The surface covered by this nanobody, on a bacterial thiol-disulfide oxidoreductase, centres on a short β-strand flanked by loops and helices. It offers exposed backbone, a hydrophobic patch of methionine and tryptophan, and a border of arginines and glutamates. All structures and binding effects described here are computed, and none has been measured.

Target sequence: MSLPDKPLLVYDGDCGFCRVWIARWRRTTGDRVEYAPYQEAAARFPEMPIERFRGAVQLVEPDGRWSAGAEAVFRSLAHAPGRGWGLWLYLRLPGFAPVSEWCYRRVARHRSALERITRWIGW

Starting nanobody: QVQLVESGGGLVQAGGSLRLSCAASGRTFSDYNIGWFRQAPGKEREIVGAIIPGYGLIYYADSVRGRVTISRDYAQNTVYLQMNSLKPEDTAVYYCAAQKGSPTSFTLGAGGFDYWGQGTQVTVSS

Predicted starting complex, target first:
Amino acid sequence: MSLPDKPLLVYDGDCGFCRVWIARWRRTTGDRVEYAPYQEAAARFPEMPIERFRGAVQLVEPDGRWSAGAEAVFRSLAHAPGRGWGLWLYLRLPGFAPVSEWCYRRVARHRSALERITRWIGW
Amino acid sequence: QVQLVESGGGLVQAGGSLRLSCAASGRTFSDYNIGWFRQAPGKEREIVGAIIPGYGLIYYADSVRGRVTISRDYAQNTVYLQMNSLKPEDTAVYYCAAQKGSPTSFTLGAGGFDYWGQGTQVTVSS
Repeated sequence: MSLPDKPLLVYDGDCGFCRVWIARWRRTTGDRVEYAPYQEAAARFPEMPIERFRGAVQLVEPDGRWSAGAEAVFRSLAHAPGRGWGLWLYLRLPGFAPVSEWCYRRVARHRSALERITRWIGW
Repeated sequence: QVQLVESGGGLVQAGGSLRLSCAASGRTFSDYNIGWFRQAPGKEREIVGAIIPGYGLIYYADSVRGRVTISRDYAQNTVYLQMNSLKPEDTAVYYCAAQKGSPTSFTLGAGGFDYWGQGTQVTVSS
């Protein structure tokens, strides 16, 4: 696999709920983080099983760090000025990491329903 | 705690093969990612490859891709680095390193590995 020149967040491009959140995160981080669907980016990482990309977002950083799920979200946001507090909590507050990852998995499992609710409330 | 001991280093002719072993004591390897690093004189320590079982992933550096294979024997708590088609440029001290496994992250950088072996010398003569 080849490492990116700047942080790269890989997401499921066929997931409408995911695309909504990617758009919000992209506005927050600007050009500090690249965003690509795994449908386009997975060929760069042939060693990574495709099921990992389908199951959760993946963040690959230039220094060789690879992270997934809620950790990947917090780490990608930490590249934005003033947005490192979530990662700090994730790494330092006991219980925050497992709760965050549990919440992430629940959201990922129910994303069709959550997409419908999001549209209903105008969010 | 994990204690790591490398073995299998030595002198070999160019084009030859060598198998390095990394034995762990204290705890099973099943909870750890294992990396192989090397450091030639006057150069920075560089990754050769790593096994990341939680991701089902084995990584190889481009400089050795196609010439090395990493394997794991869970029963003997040992990781192997099989090196083939050795070149004089492969001459270095080879280190085994361990990183606590995580379901959500790993790193290939040396700074992310907490436990290191003493190293074993590999010398490839021309």

Numbering runs sequentially along each chain and follows no antibody scheme. In the starting complex, CDR3 lies along the target strand, with binder T104, F106 and L108 making backbone hydrogen bonds to target A68, W66 and G64, respectively. CDR2 covers the neighbouring surface around target M48 and R52. Both chains have an R65, and the binder's forms a salt bridge with target E47. Each mutant is made from, and compared with, the baseline, meaning the best design so far.

The mutant combining G54Q, T104K, S105N and G109K is a far poorer predicted binder. In the baseline, binder T104 and S105 both hydrogen-bond to target E71, and the G54 backbone bonds to target R52. The mutant cannot be placed reliably on the target. Lysine might seem suited to target E71 and E101, but any attraction fails to rescue this set of larger side chains.

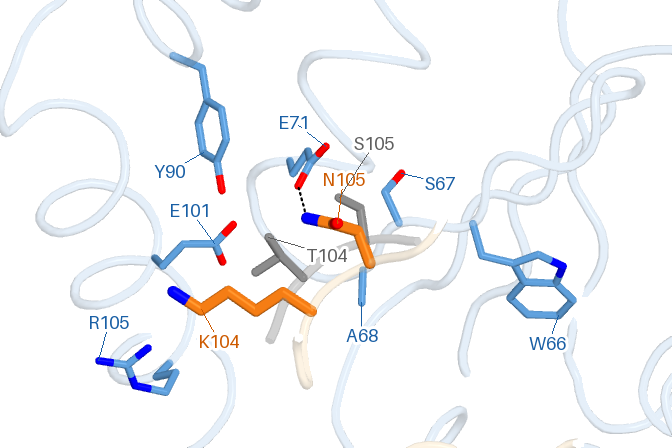
T104K and S105N near target S67, E71, Y90 and E101, with old side chains in gray, new ones in orange and target residues in blue. Dashes in these pictures mark polar contacts in a single prediction; the description keeps to bonds found in a majority of the models.

Together, G56M, L57I, P103V and S105T are predicted to be severely damaging. Binder L57 originally rests against target M1, E47 and M48, and S105 against target S67, while G56 and P103 only graze the surface. No dependable complex emerges. Replacing a glycine and a proline could reshape both loops, though no single mutation can be blamed.

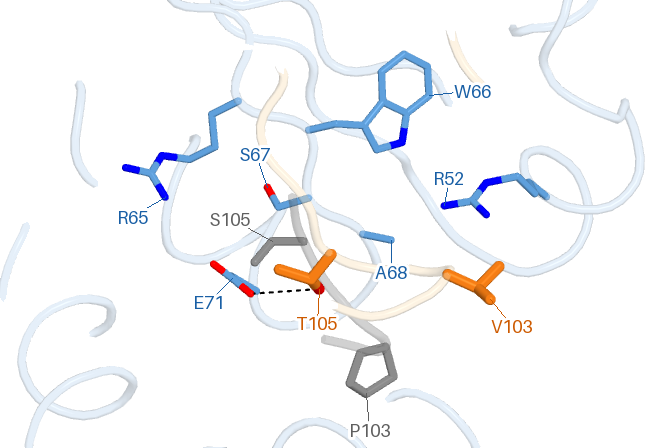
S105T and P103V, with target R52, W66, S67 and E71.

The pair G54D and T104V is predicted to be tolerated, with no clear gain, so the baseline stays. Binder V104 keeps the backbone bond to target A68 and the packing against E101, but lacks the hydroxyl that bonded to target E71 and Y90. Binder position 54 loses its bond to target R52, while binder Y55 and P103 each gain one. The threonine hydroxyl thus appears dispensable, at least when other bonds can compensate.

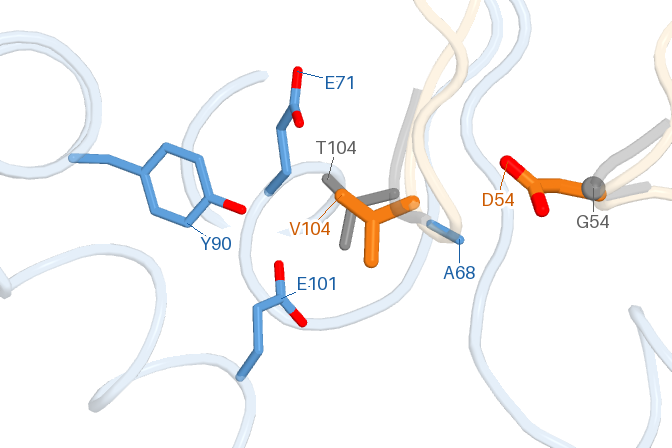
T104V and G54D, with target A68, E71, Y90 and E101.

Y55D alone leaves the nanobody much less likely to bind, by the model. The tyrosine ring lies against target M48, R52 and W66, and with aspartate there the binding mode becomes uncertain. A short carboxylate probably cannot cover this patch and is costly to strip of water, even with an arginine nearby.

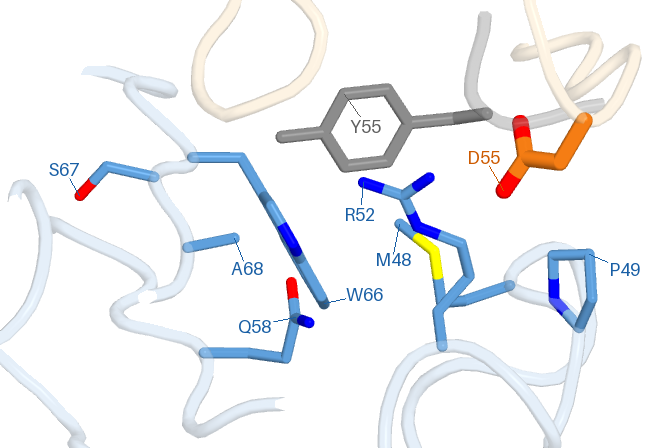
Y55D overlaid on the baseline pose, among target M48, R52, W66 and A68.

A mutant carrying G54T, Y55S, L57D and F106W is also a much poorer predicted binder. Binder Y55, L57 and F106 normally surround target M48, and the mutant has no trustworthy pose for comparison. Loss of the ring at 55 may be enough to explain this, so tryptophan at 106 cannot be judged separately.

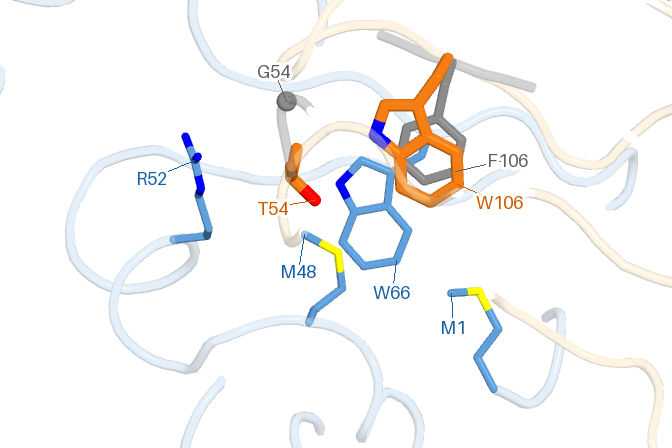
F106W and G54T, with target M1, M48, R52 and W66.

Combining Y55Q, L57F, P103G and T104K is predicted to be highly damaging. These mutations remove both the ring lying on target M48 and W66 and the small threonine beside target E71, and the new contacts cannot be assigned with confidence. Both losses echo earlier mutants, although their shares here are unknown.

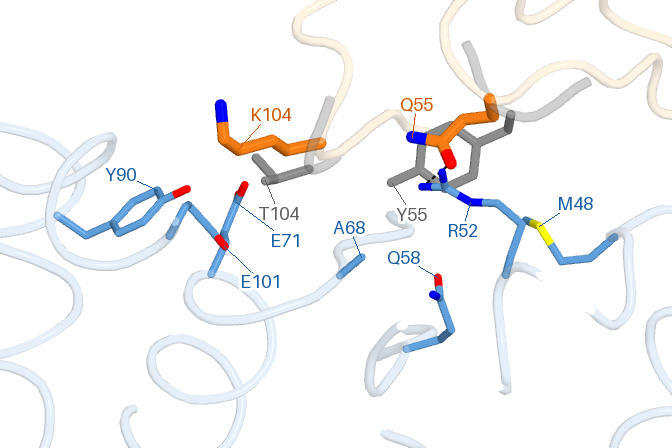
T104K and Y55Q, with target M48, R52, E71 and E101.

With L57K, P103D, F106I and G109Y, binding is far less likely, by the model. Binder L57 and F106 had supplied nonpolar contact with target M48, and G109 had sat lightly by target D63. No convincing arrangement is found for the mutant. Added charge, a missing ring and extra bulk are all possible causes.

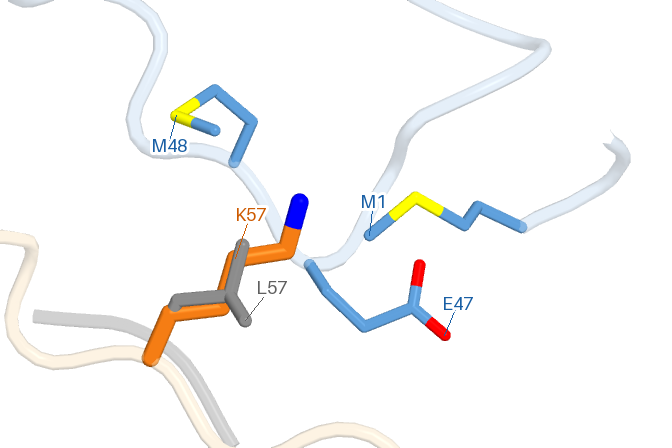
L57K superimposed on the baseline pose, beside target M1, E47 and M48.

Y55F with G109A gives a better predicted binder, which becomes the baseline. Binder F55 retains the contacts with target M48, R52 and W66 and adds target A68. Binder A109, like the glycine, only brushes target D63, and binder T104 loses its hydrogen bond to target Y90. A ring without a hydroxyl may settle more closely into the patch, though this pair does not separate the two mutations.

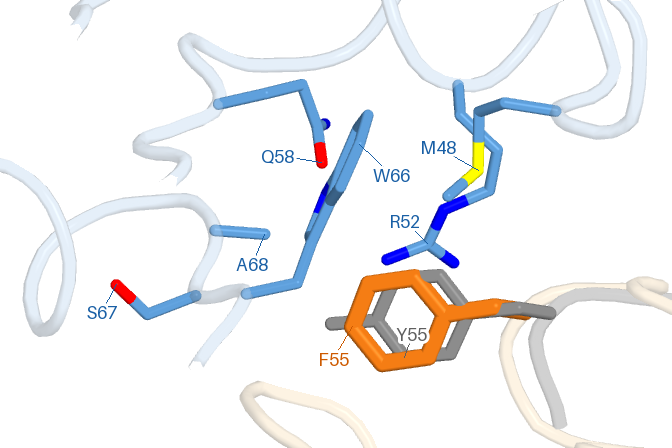
Y55F among target M48, R52, W66 and A68.

The set G54M, F55I, S105L and F106Y is predicted to be very damaging. It alters both rings that lie on target M48 and W66 and removes the serine hydroxyl that bonds to target E71. The resulting pose is too uncertain to interpret, but the outcome is consistent with position 55 needing a flat ring as well as hydrophobicity.

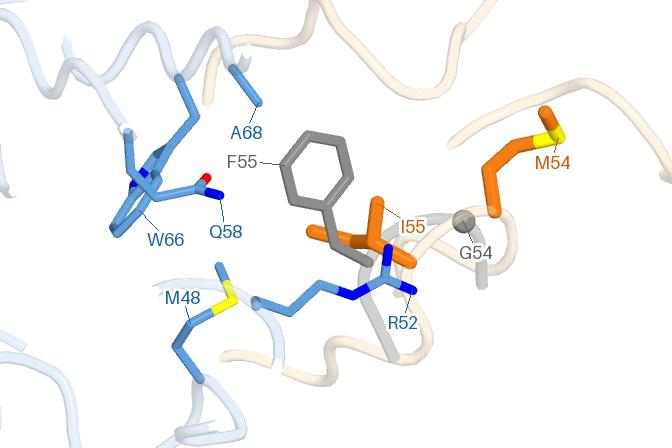
F55I and G54M, with target M48, R52, W66 and A68.

Pairing F55Y with L108F yields a poorer predicted binder. The restored tyrosine contacts target M48 and R52 but loses W66 and A68. Binder F108 keeps the backbone bond to target G64 and adds packing against target M1, which apparently does not make up for the reduced contact at 55.

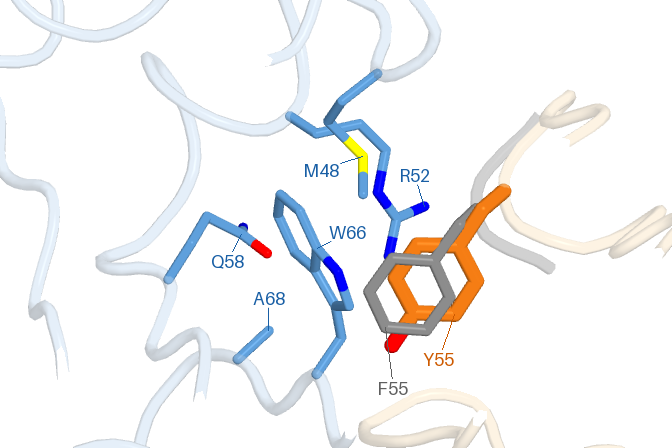
F55Y, with target M48, R52, Q58, W66 and A68.

The double mutant F106I and L108M is much less likely to bind, by the model. The backbone bonds to target W66 and G64 survive, but binder I106 no longer reaches target M48, and binder T107 loses its packing against target R65. Backbone pairing therefore seems insufficient by itself. A β-branched isoleucine may fill the space beside target W66 less well than a ring, although L108M could contribute.

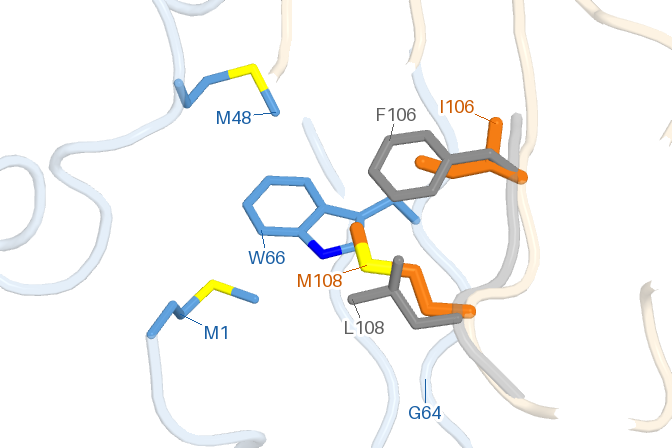
F106I and L108M beside target M1, M48, G64 and W66.

Introducing F29I, G56D, T107S and F113Y is predicted to be advantageous, and all four pass into the baseline. Binder positions 29 and 113 have no lasting contact with the target before or after. Binder D56 only skims target P49, and S107 touches target R65 more lightly than threonine did. The contacts do not explain the gain.

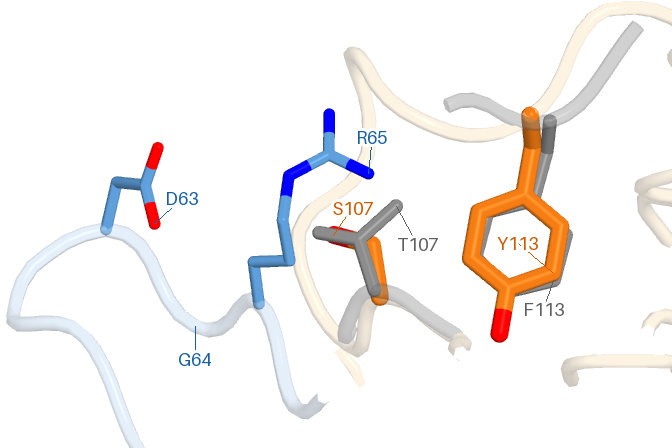
T107S and F113Y, with target D63, G64 and R65.

L108Y plus A109P is about as likely to bind as the baseline, by the model, and is not kept. Binder Y108 preserves the backbone bond to target G64 and leans on target M1, while P109 settles against target G64. Meanwhile, binder G54 loses its bond to target R52, and binder R65 its salt bridge to target E47. The gains and losses may cancel.

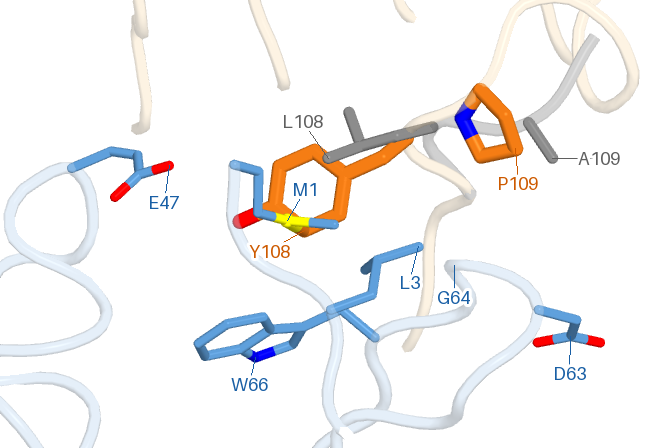
L108Y and A109P near target M1, E47, D63 and G64.

The mutations L57I and F106Y are predicted to be tolerated, leaving the baseline unchanged. Binder I57 adds target P49 to its contacts with E47 and M48, while binder Y106 holds on to target W66 but loses M48. Binder D62 gains a hydrogen bond to the backbone of target M1, and the links from binder G54 and R65 again disappear. Since both tyrosine and isoleucine at 106 give up target M48, the ring itself may matter more than that contact.

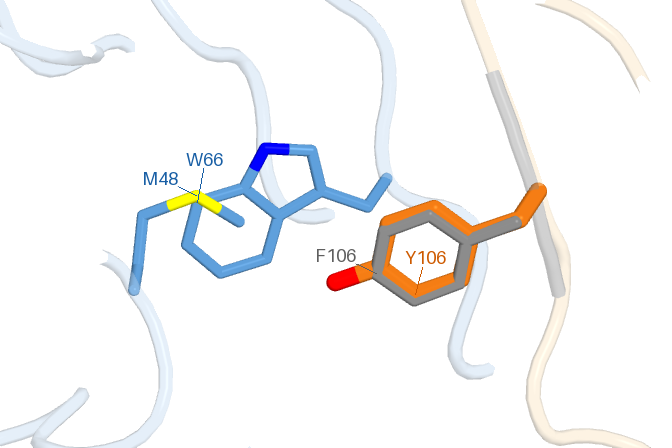
F106Y beside target M48 and W66.

T104F together with S105N makes a poorer predicted binder. Binder F104 retains the backbone bond to target A68 and contact with E101, but loses the hydrogen bonds to target E71 and Y90. Binder N105 still bonds to target E71, and P103 gains a backbone bond to target R52. The valine mutant lost the same bonds at 104 without a net penalty, so the likelier cause is the bulk of phenylalanine or the change at 105.

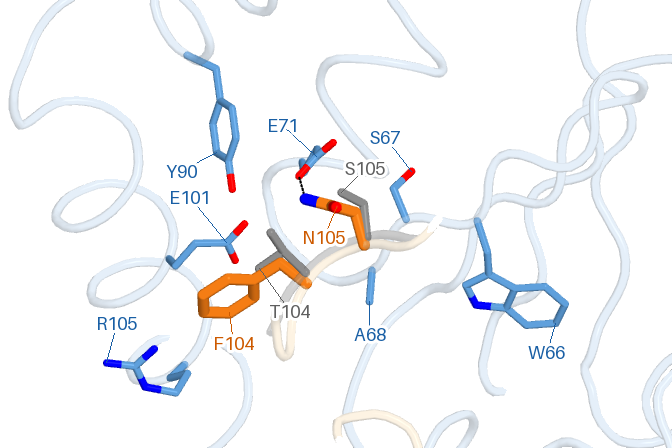
T104F and S105N, with target S67, A68, E71, Y90 and E101.

The single mutation G101A is predicted to be neutral and is not carried forward. Neither residue makes steady contact with the target, and CDR3 appears to have room for the added methyl group.

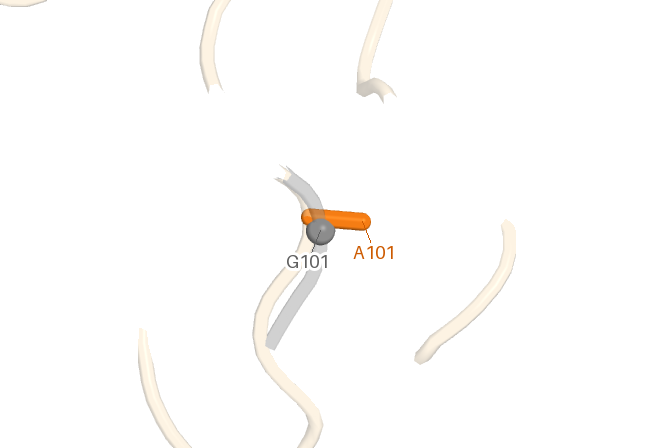
G101A, with no target residue close enough to be drawn.

Q99E makes the nanobody more likely to bind, by the model, and joins the baseline. The glutamine had no stable partner on the target, whereas binder E99 forms a salt bridge with target R65, which also gains a hydrogen bond from binder S105. Elsewhere, binder D62 bonds to the backbone of target M1 but approaches the like charge of target E47. Binder G54 loses its bond to target R52, and L57 its packing on target M48. The gain belongs to this one mutation and most plausibly reflects the new charge pair.

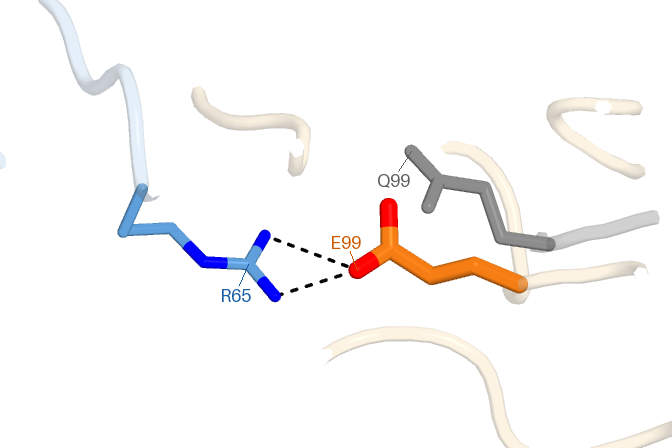
Q99E beside target R65.

On its own, F55Y is predicted to be damaging, so phenylalanine stays. The tyrosine again keeps target M48 and R52 while losing W66 and A68. This comparison isolates the hydroxyl, which probably keeps the ring from seating as well in a largely nonpolar site.

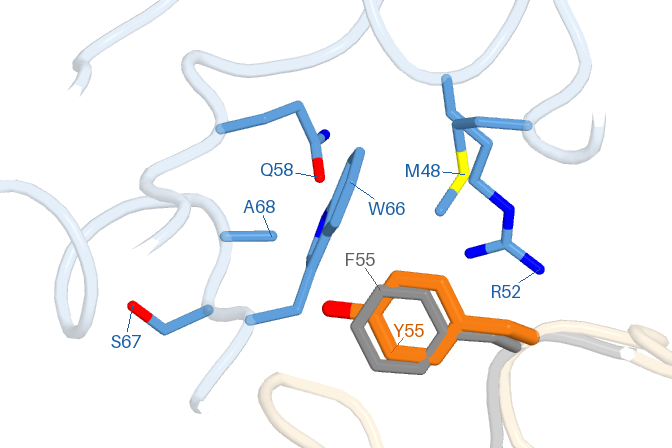
F55Y among target M48, R52, W66, S67 and A68.

The best design overall is the baseline established by Q99E. It carries F29I, Y55F, G56D, Q99E, T107S, G109A and F113Y, has a confidently modelled interface, and is a far better predicted binder than the starting nanobody.

Final sequence: QVQLVESGGGLVQAGGSLRLSCAASGRTISDYNIGWFRQAPGKEREIVGAIIPGFDLIYYADSVRGRVTISRDYAQNTVYLQMNSLKPEDTAVYYCAAEKGSPTSFSLAAGGYDYWGQGTQVTVSS

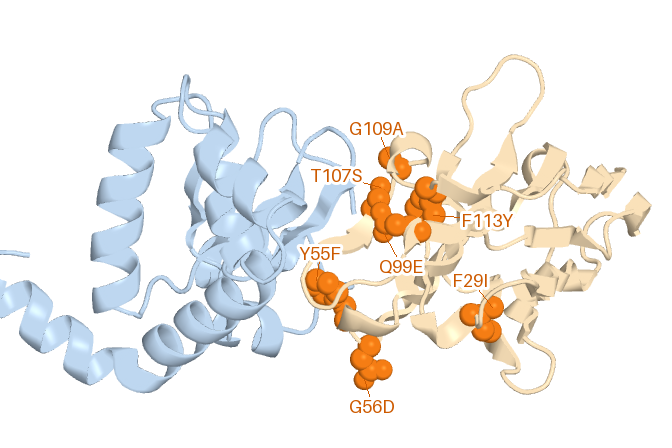
The whole final complex, with the target in pale blue, the binder in pale orange and side chains that differ from the start as orange spheres.

For this target, the predictions favor a binder whose backbone at positions 104, 106 and 108 pairs with target A68, W66 and G64, with aromatic rings over the patch formed by target M48 and W66. Binder position 55 does best with phenylalanine, and 106 suits phenylalanine or, at least alongside L57I, tyrosine. Glutamate at binder 99 complements target R65. Near target E71, small side chains are favored: threonine or possibly valine at binder 104, and serine at 105. Binder positions 108 and 109 appear more permissive, and 101 accepts alanine.

The clearest things to avoid are aspartate at binder 55 and, less severely, tyrosine there. On the weaker evidence of combined mutations, the predictions also disfavor other nonaromatic residues at 55, isoleucine at 106, lysine or phenylalanine at 104, and a charged side chain at 57.